User: The target is the Cupin 2 conserved barrel domain protein from Acidobacteriota.

Target sequence: MTKFFARLALVASVSAGSLAAQTALPPVTNDTVDRRTSAEIEKQAAELLKIAKEKPDGMGGVTLERYPGHLTMLTVRTKSGGGEMHKHFNDFFIVISGEANVLTGGTIPDAKEGANGEVRGSSVVGGVDHLIRKGDVLHISPGINHQTTVKPGTVFTYYVIKVEEPKS

Starting nanobody sequence: QLQLVESGGGLVQAGGSMRLSCAASRNIGFYAVGWHRQAPGKQRELVAKISFRRTYYADSVKGRFTISRDNTKNTVYLQMNSLKVEDTAVYYCAARLTDFEPPYWGQGTQVTVSS

Predicted complex (target, then binder):
């Protein structure tokens, strides 16, 4: 039987929005314990660094797990990020290695709001600068503009916990 | 950057079993990998997912399907038992290397369950 096979997904050229919605990961239950060792985190950060070096924005970041009401991420940056604001999430940055300056407050001049209260732009202008380095924790409340800046030629690795604020 | 190739589909009688494979072109052991399916005229739906140490199953397949991975082969499996005619679909695997890109999809493998 070597003739041919059905070309099934002939054109699954779905829009990015439709595809992303179908791949959203459901939360896990609260009845479990997740332990990630430092060695496992270091190995995954090394893979994310390879991705960061391949990408124009210098970022390799991934959601590690989704839980009811929060999620965890591991992020590696070789370049500065843009301006960000989350209407519905707290961000906790826990620095694993390297250092970054995080501008908070100020304005995002070219701000564009996307889905679920996510606001993005190229930068933050003004605000308060926070130098964070290995072992530091930074909490950014919902609605606060922020931008993570990284010194050229360095690598910044941090753990993120995003904690959902109840919708009003 | 990532290629996913599904295999193992085909024709099976209701009540039978089948194992699907999703071979990846690189290490995916740290990333979430999902099996989705699309029946004719239906939207693609998540069937099972494996992340680091966790699995998820759609209610329609719980107790019958099992997702697993072998990181030495960069392969994720879907063991499908007690198959029903309504399990007939194209099955796709998907993986996301970062949250800032669309997921990577395989081309799919047809599963046909006959009564």
């Amino acid at each position: 039987m070597t003739k041919f096979f059905a070309r099934l997904a002939l054109v699954a050229s779905v829009s990015a929005g439709s595809l992303a919605a179908q791949t959203a990961l459901p939360p896990v239950t609260n009845d479990t314990v997740d332990r990630r060792t430092s060695a496992e985190i270091e190995k995954q950060a090394a893979e994310l660094l390879k991705i960061a070096k391949e990408k124009p924005d210098g970022m390799g970041g991934v959601t590690l797990e989704r839980y009811p009401g929060h999620l965890t991420m591991l992020t590696v940056r070789t370049k500065s990020g843009g301006g960000e604001m989350h209407k519905h999430f707290n961000d906790f940055f826990i620095v694993i290695s390297g250092e970054a300056n995080v501008l908070t407050g100020g304005t995002i001049p070219d701000a564009k709001e996307g889905a679920n209260g996510e606001v993005r732009g190229s930068s933050v202008v003004g605000g308060v600068d926070h130098l964070i380095r290995k072992g530091d924790v930074l909490h950014i409340s919902p609605g606060i503009n922020h931008q993570t800046t990284v010194k050229p030629g360095t690598v910044f690795t941090y753990y993120v916990i995003k904690v959902e604020e109840p919708k009003s | 950057q990532l290629q996913l190739v599904e295999s193992g589909g085909g024709l099976v009688q209701a009540g039978g079993s089948m194992r699907l494979s999703c071979a990846a072109s690189r290490n995916i052991g740290f990333y979430a990998v999902g099996w989705h399916r699309q029946a004719p005229g239906k939207q693609r739906e998540l069937v099972a997912k494996i992340s680091f140490r966790r699995t998820y199953y759609a209610d329609s397949v719980k107790g019958r399907f099992t997702i697993s991975r072998d990181n030495t082969k960069n392969t994720v499996y879907l063991q499908m038992n007690s198959l029903k005619v309504e399990d007939t679909a194209v099955y796709y695997c998907a993986a996301r290397l970062t949250d800032f890109e669309p997921p990577y999809w395989g081309q799919g493998t047809q599963v046909t369950v006959s009564s």

All structures and binding outcomes here are computed predictions, and none is an experimental measurement.

With the starting nanobody as the reference, what does F30→D in CDR1 do?

Reply: It is predicted to impair binding. F30 rests against the target's K43 and Q44, with a backbone hydrogen bond to Q44, whereas the aspartate mutant cannot be placed on the target with confidence. Losing a hydrophobic side chain and adding a negative charge near the target's E40 and E47 may both contribute. The reference keeps F30.

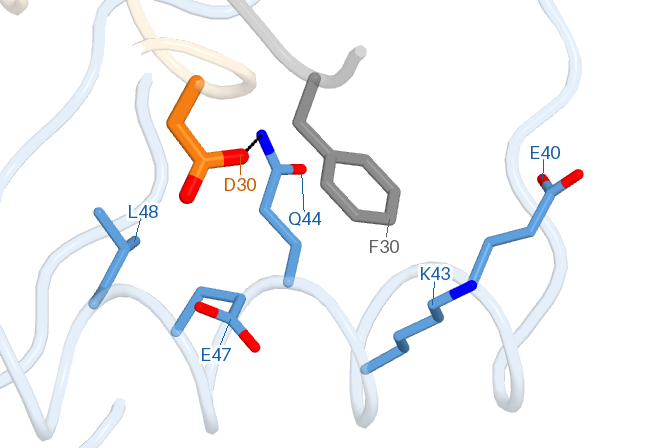
F30→D, with the old side chain in gray, the new one in orange and target residues, including K43, Q44 and E47, in blue. Dashes in these pictures mark polar contacts in a single prediction; the description keeps to bonds found in a majority of the models.

User: What about R54→N in CDR2?

Reply: Predicted binding is about the same, so R54 stays. The arginine touches the target's V28 and T32, hydrogen-bonds to T32 and forms a salt bridge with D34. In a shifted pose, asparagine retains only the bond to T32, which suggests that this salt bridge is dispensable.

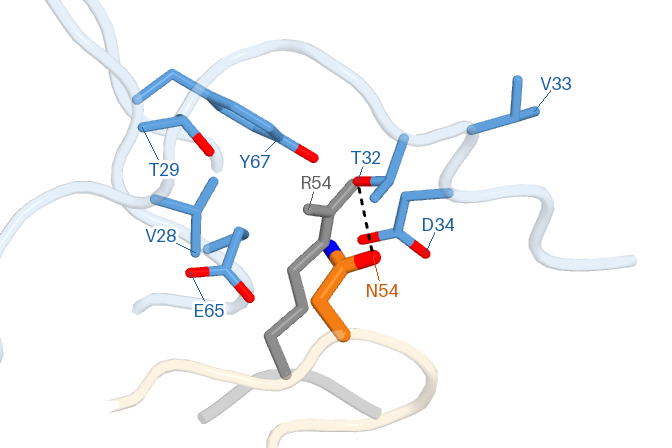
R54→N beside target residues V28, T32 and D34.

User: How does T98→N in CDR3 fare?

Reply: This replacement is predicted to improve binding, and the mutant becomes the reference. Threonine only grazes the target's G61. Asparagine hydrogen-bonds to the G61 backbone and fits against G61, V62, T63 and M73, probably because its amide reaches a strand backbone that threonine cannot. The pose also moves: the binder's L97 gains contact with the target's I51 and G61, while the binder's F52 loses its packing against the target's R36.

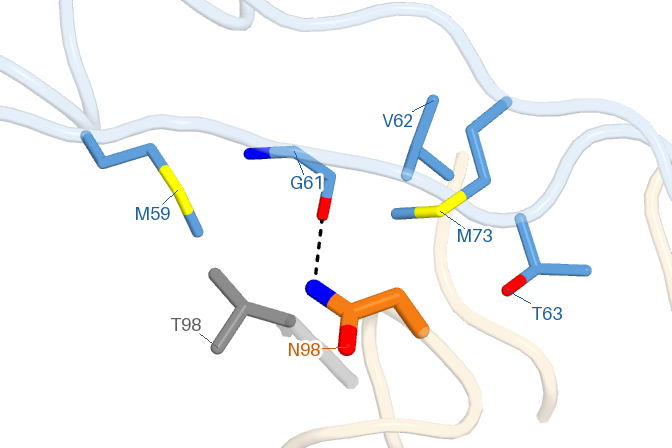
T98→N near target residues G61, V62, T63 and M73, with the old binder laid onto the new pose.

User: And F100→Y, in the same loop?

Reply: It is predicted to be tolerated, without a gain. F100 lies against the target's L71, M73 and K162. Tyrosine keeps the latter two as the pose shifts, and the binder's N98 loses contact with the target's T63. The added hydroxyl finds no hydrogen-bond partner on the target, and F100 is retained.

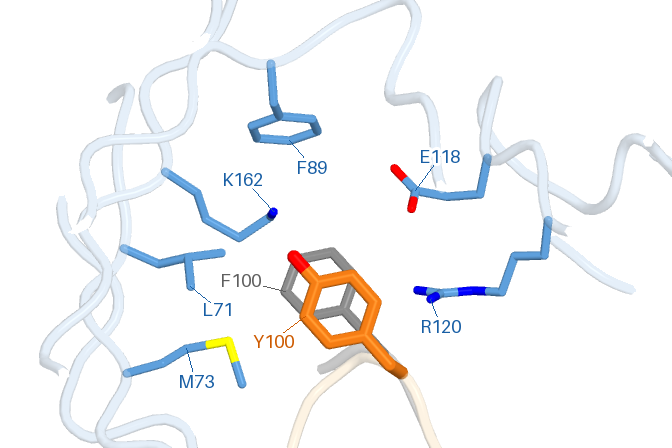
F100→Y among target residues L71, M73 and K162.

User: What happens with R26→N in CDR1?

Reply: Little change in binding is expected. The arginine's salt bridge to the target's E54 becomes a hydrogen bond, and a shift in pose brings the binder's E101 near the target's similarly charged D57. A neutral polar partner seems to serve E54 about as well as a charged one. The reference is unchanged.

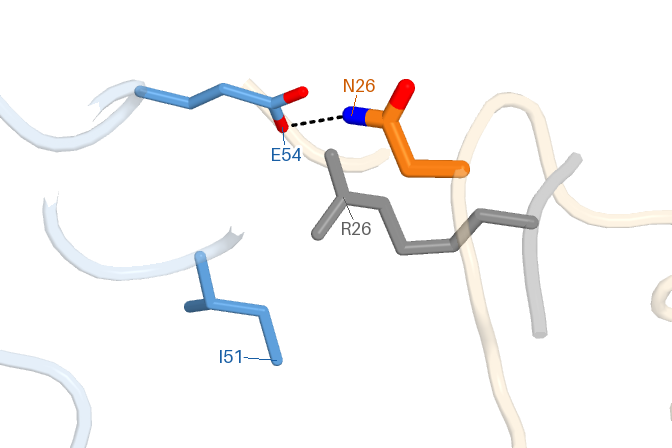
R26→N next to target residues I51 and E54.

User: What is the effect of Y56→W in CDR2?

Reply: The mutant is expected to bind much like the reference, which keeps Y56. Either ring sits against the target's P26, as aromatic rings often do with proline, so the larger one appears to add little. The binder's F52 also picks up contact with the target's Q44, to no evident benefit.

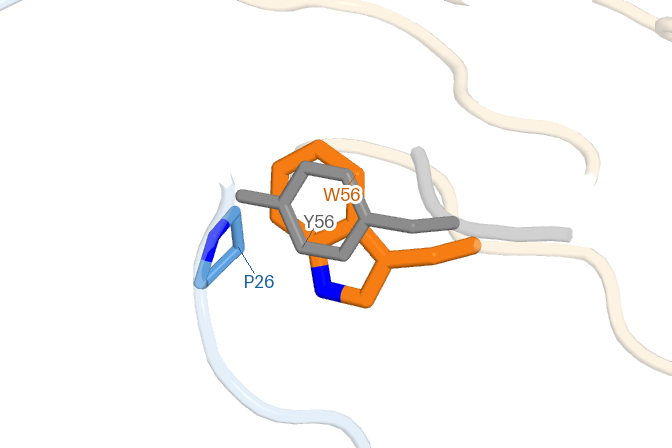
Y56→W with the target's P26.

User: How about F52→Q, also in CDR2?

Reply: Predicted binding is far stronger, and this mutant is the new reference. Phenylalanine merely brushes the target's R36, while glutamine hydrogen-bonds to both R36 and Q44. The likely reason is that a flexible amide can satisfy polar side chains for which a phenyl ring has no donor or acceptor. The pose adjusts too, bringing the binder's R96 against the target's A20.

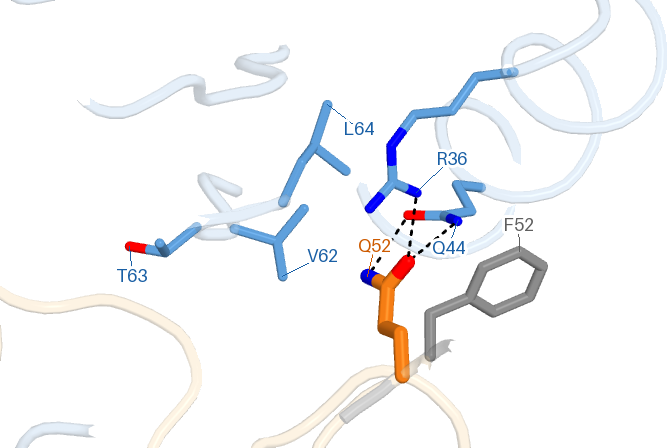
F52→Q with target residues R36, Q44 and L64.

User: What does P103→M in CDR3 do?

Reply: It is expected to hurt, so P103 stays. Neither residue makes a lasting contact with the target, and direct contacts therefore do not explain the result. Elsewhere, the binder's R96 loses its contact with the target's A20 and its hydrogen bond to T23, and the binder's W105 leaves the target's L19. Proline may help by restricting the shape of the loop.

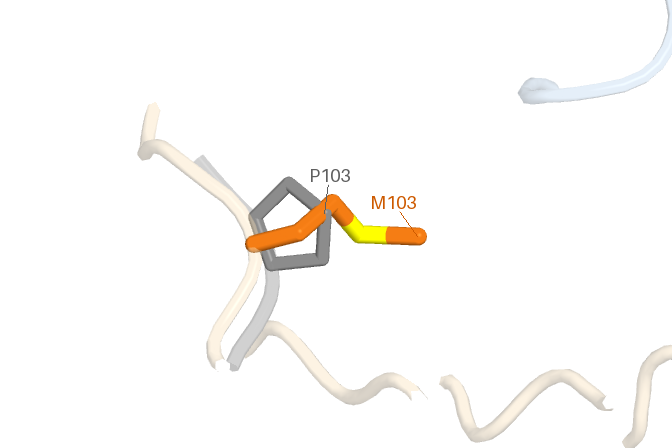
P103→M, with no target residue near enough to be drawn.

User: And Q52→Y?

Reply: This mutant is expected to be a weaker binder. Tyrosine only skims the target's R36, E40 and Q44, and glutamine's hydrogen bonds disappear. The binder's R96 and W105 also lose contact with the target's A20 and L19, respectively. Taken with phenylalanine, this suggests that a bulky ring fits poorly here, even with a hydroxyl. The reference keeps Q52.

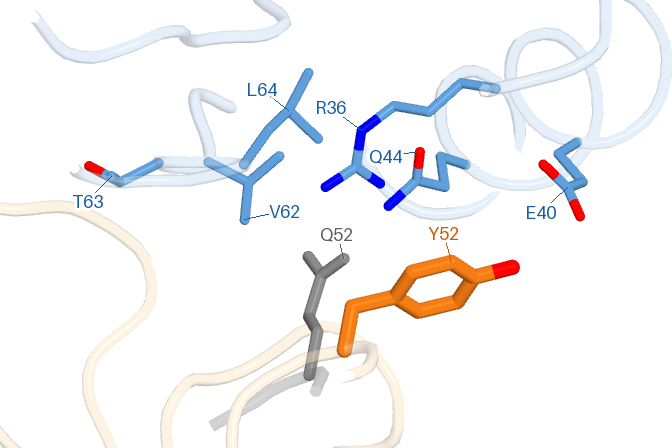
Q52→Y near target residues R36, E40 and Q44.

User: What comes of F100→R?

Reply: Predicted binding hardly moves. Arginine leaves the target's L71, M73 and K162 for M59 and a salt bridge with E84, but also comes near the target's positive R77 and R120. The binder's N98 and D99 stop packing against the target's T63. These gains and losses may cancel, and the replacement is not carried forward.

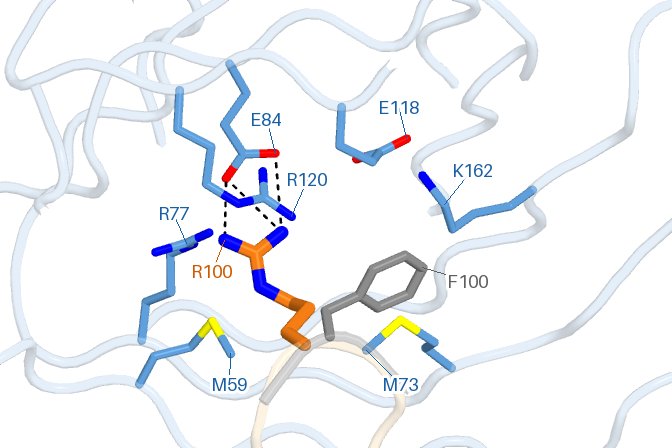
F100→R among target residues M59, R77, E84 and R120.

User: And F100→I?

Reply: Isoleucine is predicted to be tolerated, though F100 remains in the reference. The ring's packing gives way to glancing contact with the target's M73 and R120. The binder's R96 also slips off the target's A20, and its N98 off the target's T63. Since tyrosine, arginine and isoleucine all fare alike, the packing at position 100 seems not to be decisive.

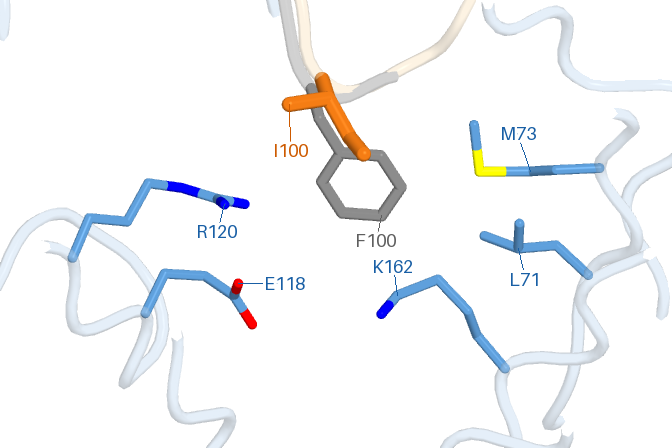
F100→I with target residues L71, M73, R120 and K162.

User: How does F30→L turn out?

Reply: It is predicted to be advantageous, and the mutant takes over as the reference. In the current pose, F30 touches the target's E47, L48, I51 and V62. Leucine settles along the target helix at Q44, E47 and L48. A smaller, branched hydrophobic side chain may fit that surface better, while preserving the nonpolar character that aspartate lacks.

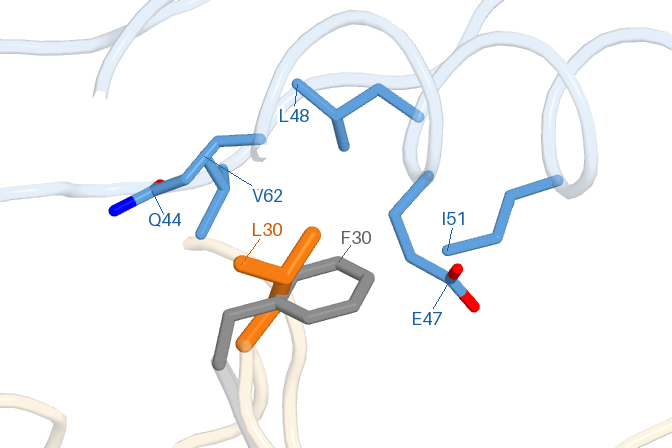
F30→L beside target residues Q44, E47, L48 and I51.

User: What about its neighbour, Y31→V?

Reply: That replacement is predicted to be damaging. Y31 leans on the target's I51, whereas valine holds no consistent contact, presumably because it is too short. A new contact between the binder's F100 and the target's E118 does not make up the difference, and Y31 is kept.

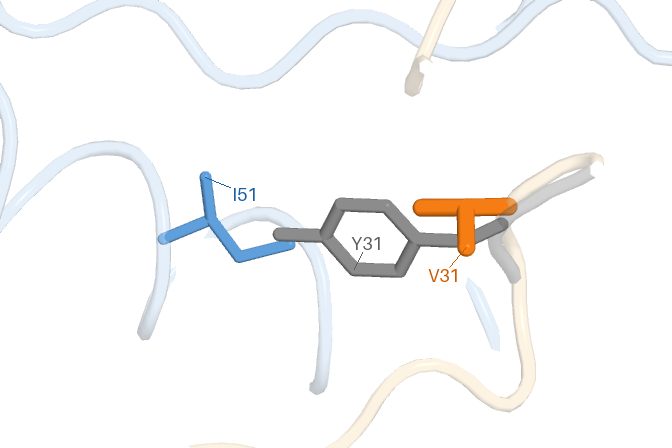
Y31→V with the target's I51.

User: What does N98→D do?

Reply: Binding is predicted to stay about level, so N98 remains. Aspartate loses the hydrogen bond to the target's G61 backbone and sits only loosely by M59, G61, T63 and M73. The binder's Y31 also parts from the target's I51. The contacts do not explain why this costs so little, and the result cautions against crediting asparagine's advantage over threonine to that hydrogen bond alone. The shape it shares with aspartate may matter.

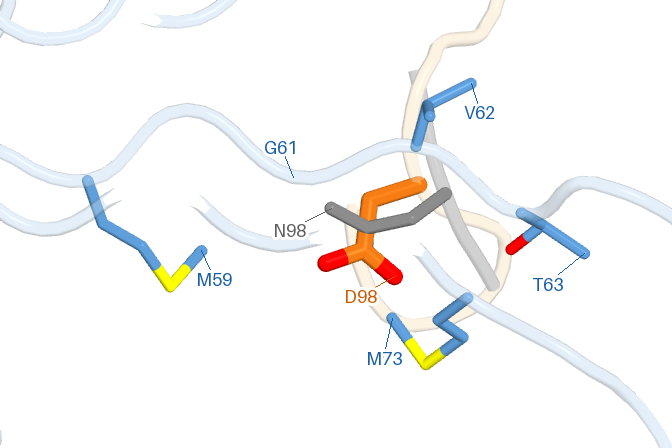
N98→D near target residues M59, G61, T63 and M73.

User: How does R96→V in CDR3 compare?

Reply: It is expected to be neutral. Arginine hydrogen-bonds to the target's T23, which valine scarcely reaches. That bond therefore seems to contribute little, and its loss alone is unlikely to account for the P103→M result. The reference retains R96.

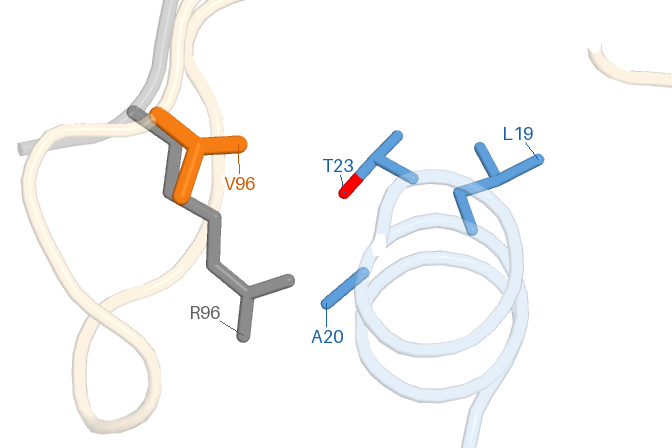
R96→V beside target residues L19, A20 and T23.

User: And R54→L?

Reply: Predicted binding is essentially unchanged, and R54 stays. In this reference, arginine touches the target's L25 and V28, hydrogen-bonds to the P26 backbone and pairs with E65. Leucine instead lies against the target's E65 and Y67 in a shifted pose.

The binder's S51 gains a hydrogen bond to the target's E65, and its Q52 and R53 gain packing against the target's L64 and D34, respectively. Meanwhile, the binder's Y31 loses the target's I51, and its Y56 loses the target's L25 and P26. The interface appears to trade one set of contacts for a comparable one.

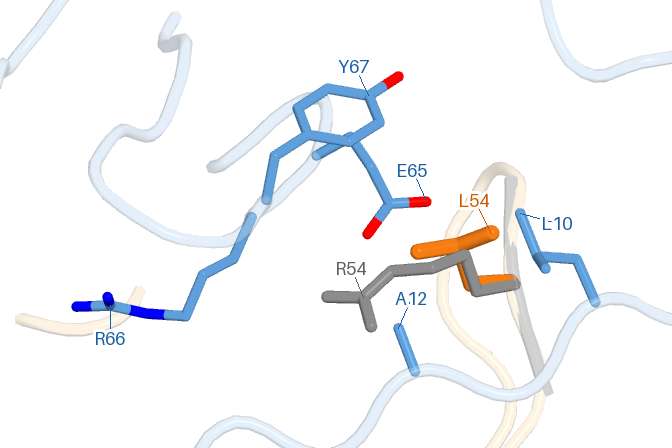
R54→L near target residues E65, R66 and Y67, with the old binder laid onto the new pose.

User: Which design ranks best overall?

Reply: The one combining F30→L, F52→Q and T98→N, whose predicted binding is far stronger than that of the starting nanobody. Its interface is modelled with confidence.

Its sequence: QLQLVESGGGLVQAGGSMRLSCAASRNIGLYAVGWHRQAPGKQRELVAKISQRRTYYADSVKGRFTISRDNTKNTVYLQMNSLKVEDTAVYYCAARLNDFEPPYWGQGTQVTVSS

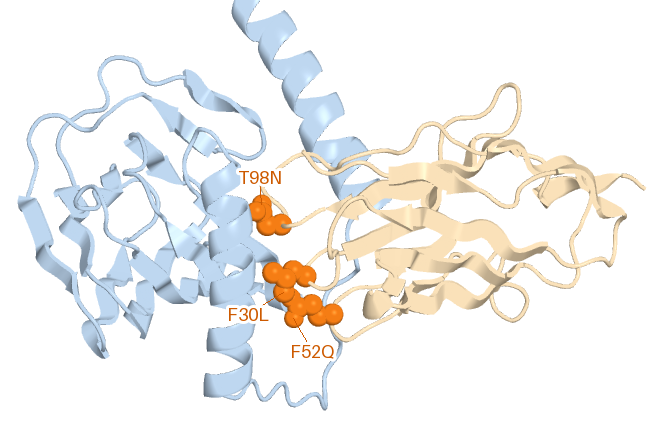
The whole final complex, with the target in pale blue, the binder in pale orange and the side chains that differ from the start as orange spheres.

User: What does this target want from a binder?

Reply: Most clearly, the predictions favor glutamine at binder position 52, where it can hydrogen-bond to the target's R36 and Q44. Along the target helix from Q44 to I51, they favor leucine at binder position 30 and a side chain with tyrosine's reach at 31. In CDR3, they favor asparagine at 98, against the target strand from G61 to T63, with aspartate doing about as well. Proline is preferred at 103, perhaps for loop shape. The binder's L97 and D99 also line that strand, although no mutant tests them.

Binder positions 26, 54, 56, 96 and 100 accept the replacements tried with little predicted effect, so a modelled salt bridge or snug ring need not be essential. The predictions argue against aspartate at 30, valine at 31, phenylalanine or tyrosine at 52, threonine at 98 and methionine at 103.